User: The target is a bacterial phage-related protein, possibly just one domain of it: MDWSVEILNAAVKAELDSLPPDIRAKLTHILDMMRTFGPQQMREPHVKPLRDKLWEMRMTGRDGIARAIYVLASGRRIVIVHAFVKKTQKTPAAALALALERAKEIVR

The starting binder is an antibody Fv: VH: QVQLVQSGAEVKKPGASVKVSCKAFGYTFTFGFIHWVRQAPGQGLEWVGWIGIKYGYTNYAQKFQGRVTMTRDTSISTAYMELSRLRSDDTAVYYCAREKPLYRALDIWGQGTMVTVSS VL: DIQMTQSPSSVSASVGDRVTIACRASESISINLNWYQQRPGKAPQLLIYAASHLQSGVPSRFSGSGSGTDFTLTINSLQPEDFATYYCQQSLRDPSTFGGGTKLEIK

Co-folded model of the target and the binder:
Amino acid sequence: MDWSVEILNAAVKAELDSLPPDIRAKLTHILDMMRTFGPQQMREPHVKPLRDKLWEMRMTGRDGIARAIYVLASGRRIVIVHAFVKKTQKTPAAALALALERAKEIVR
Amino acid sequence: QVQLVQSGAEVKKPGASVKVSCKAFGYTFTFGFIHWVRQAPGQGLEWVGWIGIKYGYTNYAQKFQGRVTMTRDTSISTAYMELSRLRSDDTAVYYCAREKPLYRALDIWGQGTMVTVSS
Amino acid sequence: DIQMTQSPSSVSASVGDRVTIACRASESISINLNWYQQRPGKAPQLLIYAASHLQSGVPSRFSGSGSGTDFTLTINSLQPEDFATYYCQQSLRDPSTFGGGTKLEIK
């Protein structure tokens, strides 16, 4: 199965590069699973549905909690639209709003 | 230092098989992807496929499907590509390359293995 | 499959010149475009990933730009070691595909 992983734009790249190393390792592992088994096989605690076709990857490390919000787009594309470190388990409304706005940039 | 070291050059006849090895040094060979890319003499780069290191799953370019097998042995940090039913237009340098985490670019390349197929 | 069209196929230039190399994708690939340098007899080396980001250890005279379908590699103030063949590659979808290459030769 040929799912692709896409980083939406340079802003998302900068957010991913800012994640702590242990968090980036967990993110890489989740993406390896999605590419290997397909994103539809992913469940909690690794991923959680949000709203409006948004999903989140859930990473917990030694020194914090992080999330990467993604969309499953046509053509078997996993499009990462936002990544951030968070202080609580609850996804901030501002992060959700930014992800929704960025999702409009996804080509088809 | 991070590097990929490949097995030596091979000379084969049409119809034979070749197996190229790619040993990883300087990083933990437990996750990620190794790609294989070939280059015929005087020609450009052609993607052959990848293997995922953790689960051993593969994806091959359609023209190689049924003739190529990629494997890995994590205990010795080595990836392999085997190409069967060789023909003269398989003559090329075969490279292994590591996929850069998250970005899918190929950031570390082996030195290449020349495979010559001649009757 | 996504076709990558690279131009020019060759260019003659002098040390100190500024050179641009173009790469076009047959469909949008967002920023999933990488550039490689291959010196004669050597393996390719990653120069630029994600369209515009320099790989560690690559000199700042190299830069990349573009998004979508049209991309450019720029080399400012050419050095003797820059005379090589350059390839673009899309890494969005399998099969990953490369441009046909641009050979940069000394004038």

What is the site like?

Reply: It spans helical target residues, including K13 and much of R24 to F37, and strand and loop residues near the N-terminus and at G75 to R77. All structures and effects on binding here are computed, not measured. Numbering is sequential along each chain, not by an antibody scheme.

User: Heavy-chain Y103 rests against target I7 and K13 and hydrogen-bonds to D17. Is predicted binding gained or reduced with Y103I?

Reply: Reduced, compared with the start. The mutant has no reliable pose, but isoleucine lacks both ring and hydroxyl, so it probably cannot keep those contacts.

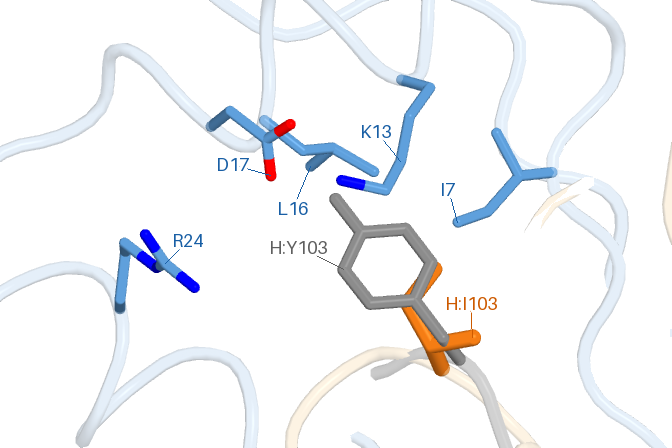
Heavy-chain Y103I, with the old side chain gray, the new one orange, and target I7, K13, L16, D17 and R24 blue. These views use one predicted model apiece and draw its polar contacts as dashes; some don't hold up in repeat predictions, and the text doesn't count them.

User: Heavy-chain G32 only grazes target D32. Could G32N cost the binder some of its grip?

Reply: Yes, the predicted grip loosens. The new contacts are uncertain, though there may be little room for a side chain here.

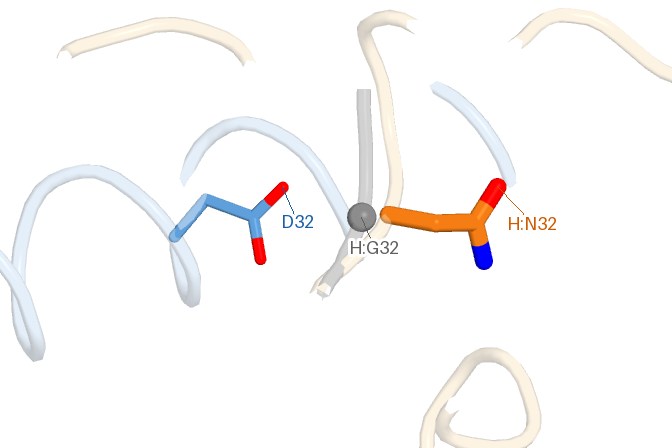
Heavy-chain G32N beside target D32.

User: Light-chain S28 makes marginal contact with target V107. What is your verdict on S28V: a help, a hindrance, or neither?

Reply: A hindrance to predicted binding. No dependable pose emerges, and so faint an original contact does not explain the loss.

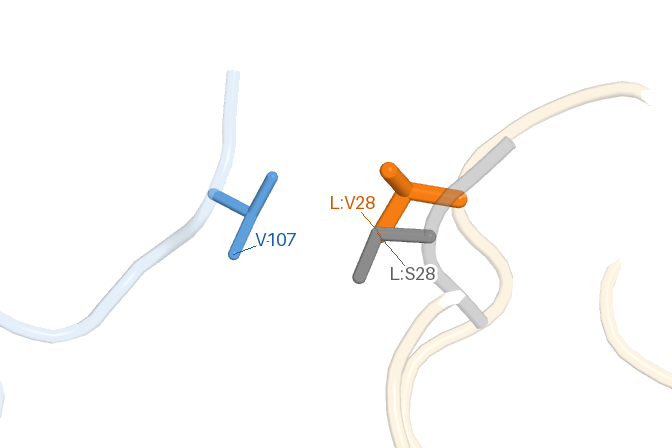
Light-chain S28V beside target V107.

User: Light-chain S30 hydrogen-bonds to the backbone of target L8. Is the effect of S30I on computed affinity positive, negative, or null?

Reply: Negative. The binder's placement is unclear, but isoleucine's side chain cannot form that bond, and its bulk may fit poorly.

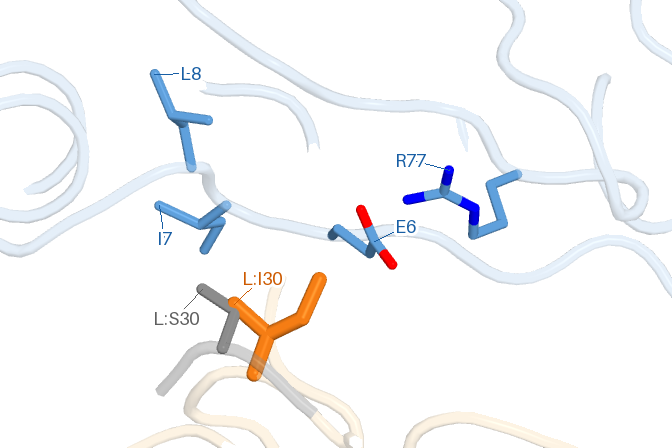
Light-chain S30I with target E6, I7, L8 and R77.

User: Heavy-chain L102 sits against target L27. Would L102Q help or hurt the interaction?

Reply: It is predicted to hurt. Without a trustworthy pose, I can only infer that a polar amide is a poor partner for this hydrophobic spot.

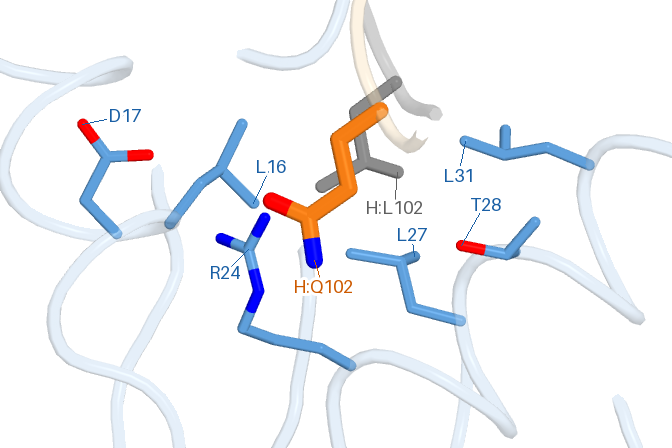
Heavy-chain L102Q, laid onto the earlier design's pose, with target L16, R24, L27 and L31.

User: Light-chain R93 hydrogen-bonds to the backbone of target G75 and lies against R77, another positive charge. Is binding gained or reduced with R93F?

Reply: Reduced, in the prediction, with the pose left in doubt. Losing the hydrogen bond may outweigh any relief from charge repulsion.

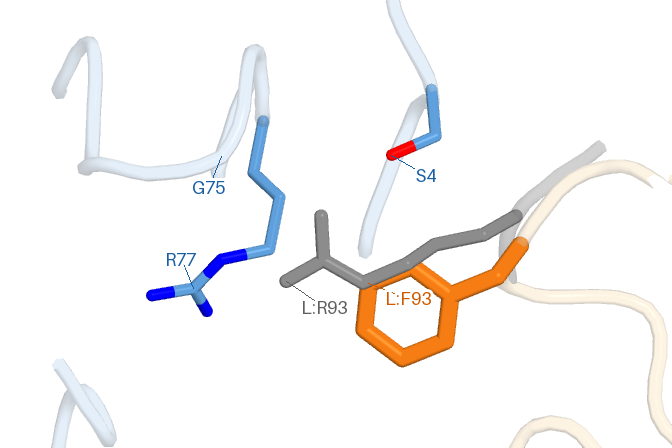
Light-chain R93F with target S4, G75 and R77.

User: Heavy-chain F33 presses against target D32 and R35. Could F33Y cost some grip?

Reply: Yes, the modelled grip loosens, and the contacts cannot be read reliably. Tyrosine adds only a hydroxyl, which may lack room or a bonding partner.

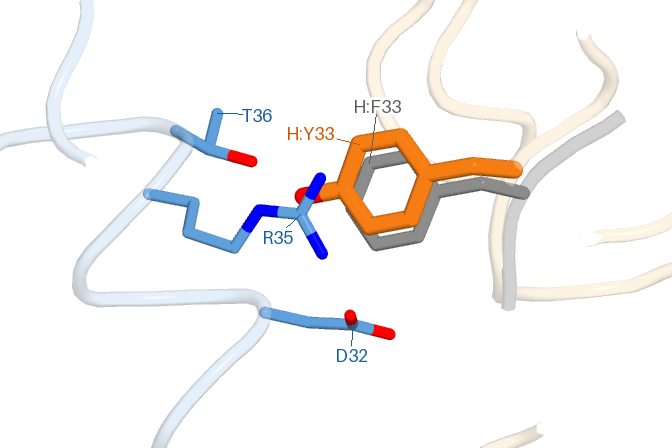
Heavy-chain F33Y with target D32, R35 and T36.

User: Heavy-chain Y57 leans on target T36 and F37. Is Y57F a help, a hindrance, or neither?

Reply: A predicted hindrance, with no settled pose. The hydroxyl seems to matter, although the original contacts do not show why.

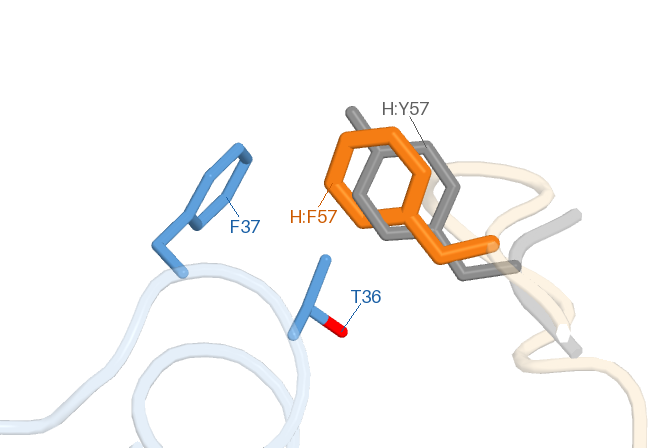
Heavy-chain Y57F with target T36 and F37.

User: Back at heavy-chain F33, against target D32 and R35, is the effect of F33V on expected affinity positive, negative, or null?

Reply: Negative. The geometry is uncertain, but valine is probably too short to cover the surface that the ring does.

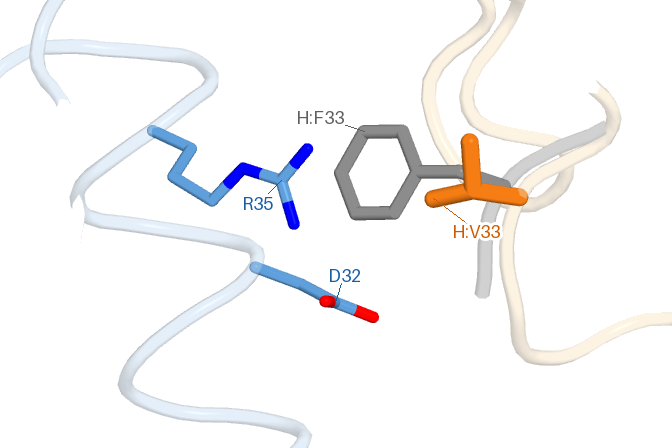
Heavy-chain F33V, laid onto the earlier design's pose, with target D32 and R35.

User: Light-chain H53 both rests on target K13 and hydrogen-bonds to it. Would H53W help or hurt the modelled interaction?

Reply: Help, by a large margin, making this mutant the best design so far. W53 lies across target N9, A10 and K13, and its broader ring plausibly more than repays the lost hydrogen bond. Elsewhere, light-chain S30 gains a hydrogen bond to target E6, while light-chain A50 and L92 lose their packing against target K13 and E6, respectively.

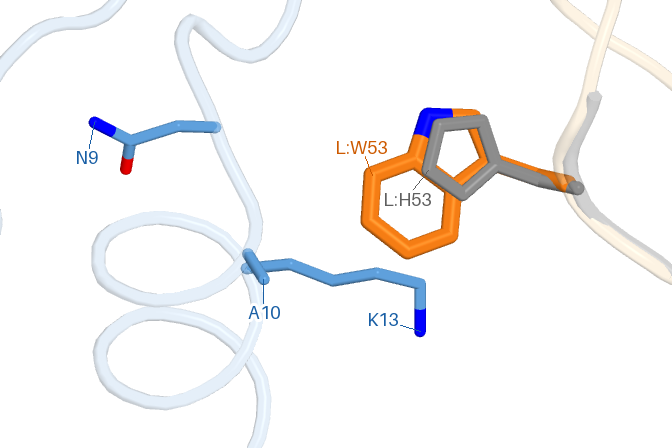
Light-chain H53W, with the old binder laid onto the new pose, beside target N9, A10 and K13.

User: With H53W carried forward, light-chain S30 hydrogen-bonds to target E6. Is predicted binding gained or reduced with S30E?

Reply: Greatly reduced. No pose is convincing, but glutamate would put a negative charge beside target E6. Together with S30I, this suggests that the position suits a small, neutral, polar side chain.

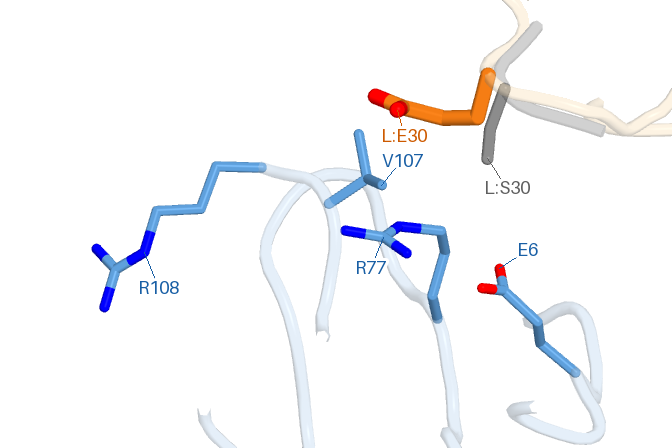
Light-chain S30E with target E6, R77, V107 and R108.

User: Heavy-chain F31 lies against target H29. Could F31S cost the binder some of its grip?

Reply: No, the predicted grip stays about as before, and the replacement is not kept. Serine gives up that packing and just brushes target D32, so the ring apparently contributes little.

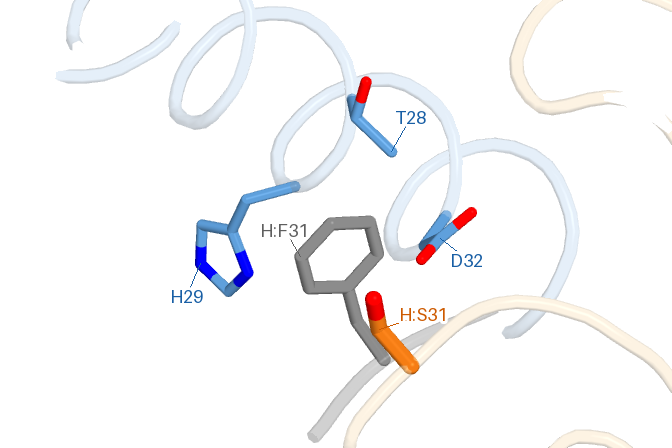
Heavy-chain F31S with target T28, H29 and D32.

User: Heavy-chain L102 still contacts target L27. What is your verdict on L102Y: a help, a hindrance, or neither?

Reply: A help to predicted binding, so it joins light-chain H53W in the best design so far. Y102 keeps target L27 and also reaches L31, while heavy-chain R104 and the backbone of light-chain L92 gain hydrogen bonds to target S4. A large ring probably covers this hydrophobic patch better than leucine or glutamine.

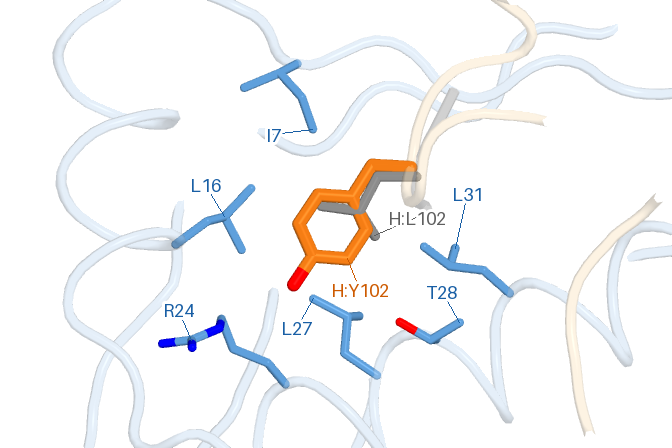
Heavy-chain L102Y with target I7, L16, R24, L27, T28 and L31.

User: In that design, heavy-chain F33 rests against target R35. Is the effect of F33K on computed affinity positive, negative, or null?

Reply: Strongly negative, so F33 stays. Lysine forms a salt bridge with target D32, but the binder shifts. Heavy-chain Y55 trades target M33 and T36 for H29, and heavy-chain R104 loses a salt bridge to target D2. Heavy-chain Y102 and Y103 pick up target R24 and K13, respectively, without making up the difference. As tyrosine and valine also fare worse, a plain aromatic ring seems to seat the binder best.

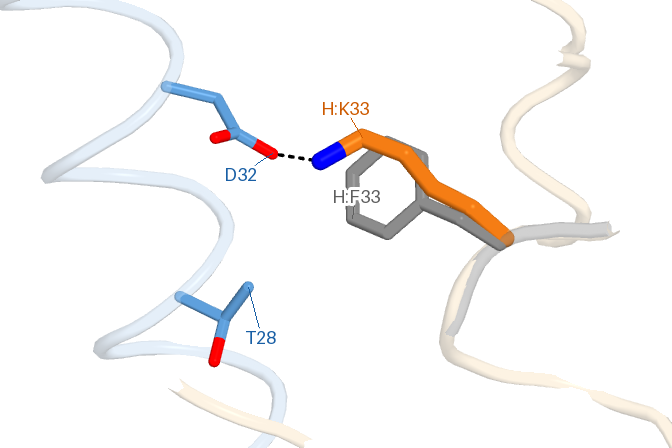
Heavy-chain F33K, with the old binder laid onto the new pose, beside target T28 and D32.

User: Light-chain L92 touches target R77, and its backbone hydrogen-bonds to target S4. Would L92F help or hurt the interaction?

Reply: It is predicted to help, and it is carried forward. F92 lies against both S4 and R77, though the backbone bond is gone. Heavy-chain R104 leaves target S4 and hydrogen-bonds to the backbone of target W3, and light-chain Y49 gains contact with target K13. The flat ring may cover these strand residues more fully than leucine.

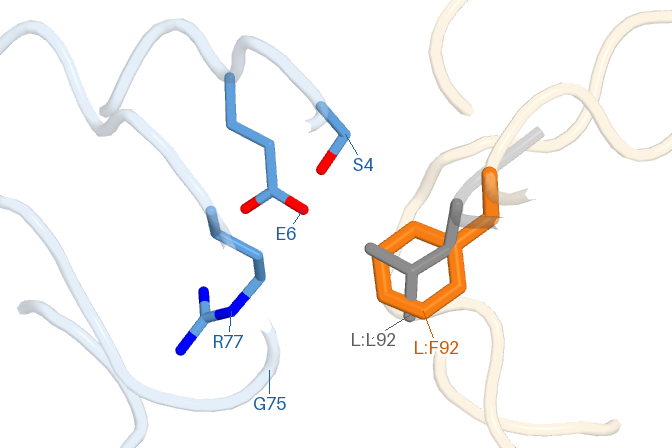
Light-chain L92F with target S4, E6, G75 and R77.

User: Which design is best overall?

Reply: The one combining heavy-chain L102Y with light-chain H53W/L92F. Its predicted binding is far better than that of the start, and its interface is modelled with confidence.

Its sequence is: VH: QVQLVQSGAEVKKPGASVKVSCKAFGYTFTFGFIHWVRQAPGQGLEWVGWIGIKYGYTNYAQKFQGRVTMTRDTSISTAYMELSRLRSDDTAVYYCAREKPYYRALDIWGQGTMVTVSS VL: DIQMTQSPSSVSASVGDRVTIACRASESISINLNWYQQRPGKAPQLLIYAASWLQSGVPSRFSGSGSGTDFTLTINSLQPEDFATYYCQQSFRDPSTFGGGTKLEIK

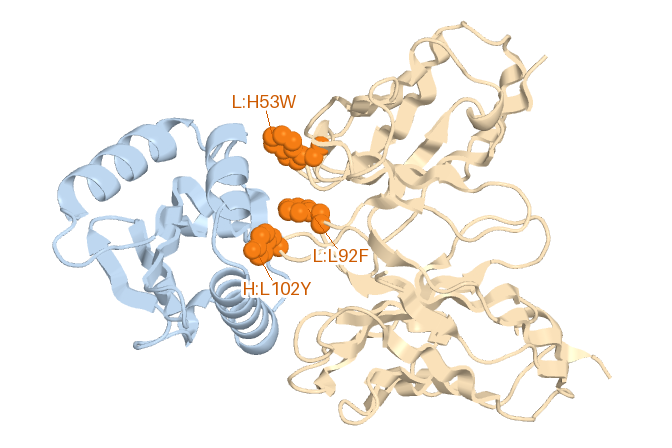
The whole final complex, with the target pale blue, the binder pale orange, and side chains that differ from the start as orange spheres.

User: What does this target want from a binder?

Reply: The predictions favor broad aromatic side chains on separate patches: tryptophan at light-chain 53 over target A10 and K13, tyrosine at heavy-chain 102 among target L16, R24, L27 and L31, and phenylalanine at light-chain 92 against target S4 and R77. They also favor keeping heavy-chain F33 against target D32 and R35, heavy-chain Y57 against target T36, and heavy-chain Y103 against target I7. Heavy-chain F31 appears more dispensable.

Around those rings, they favor glycine at heavy-chain 32, whose backbone bonds to target D32, serine at light-chain 30 for target E6, and arginine at light-chain 93 for the target backbone at D2 and G75. Heavy-chain E99 forms a salt bridge with target R35, and heavy-chain Y55 covers target M33, T36 and F37, though no mutant tests either.

The predictions argue against bulk at heavy-chain 32, bulk or negative charge at light-chain 30, valine at light-chain 28, and a polar amide at heavy-chain 102. They also disfavor trading the ring at heavy-chain 33 for a salt bridge, and even adding a hydroxyl there or removing one at heavy-chain 57.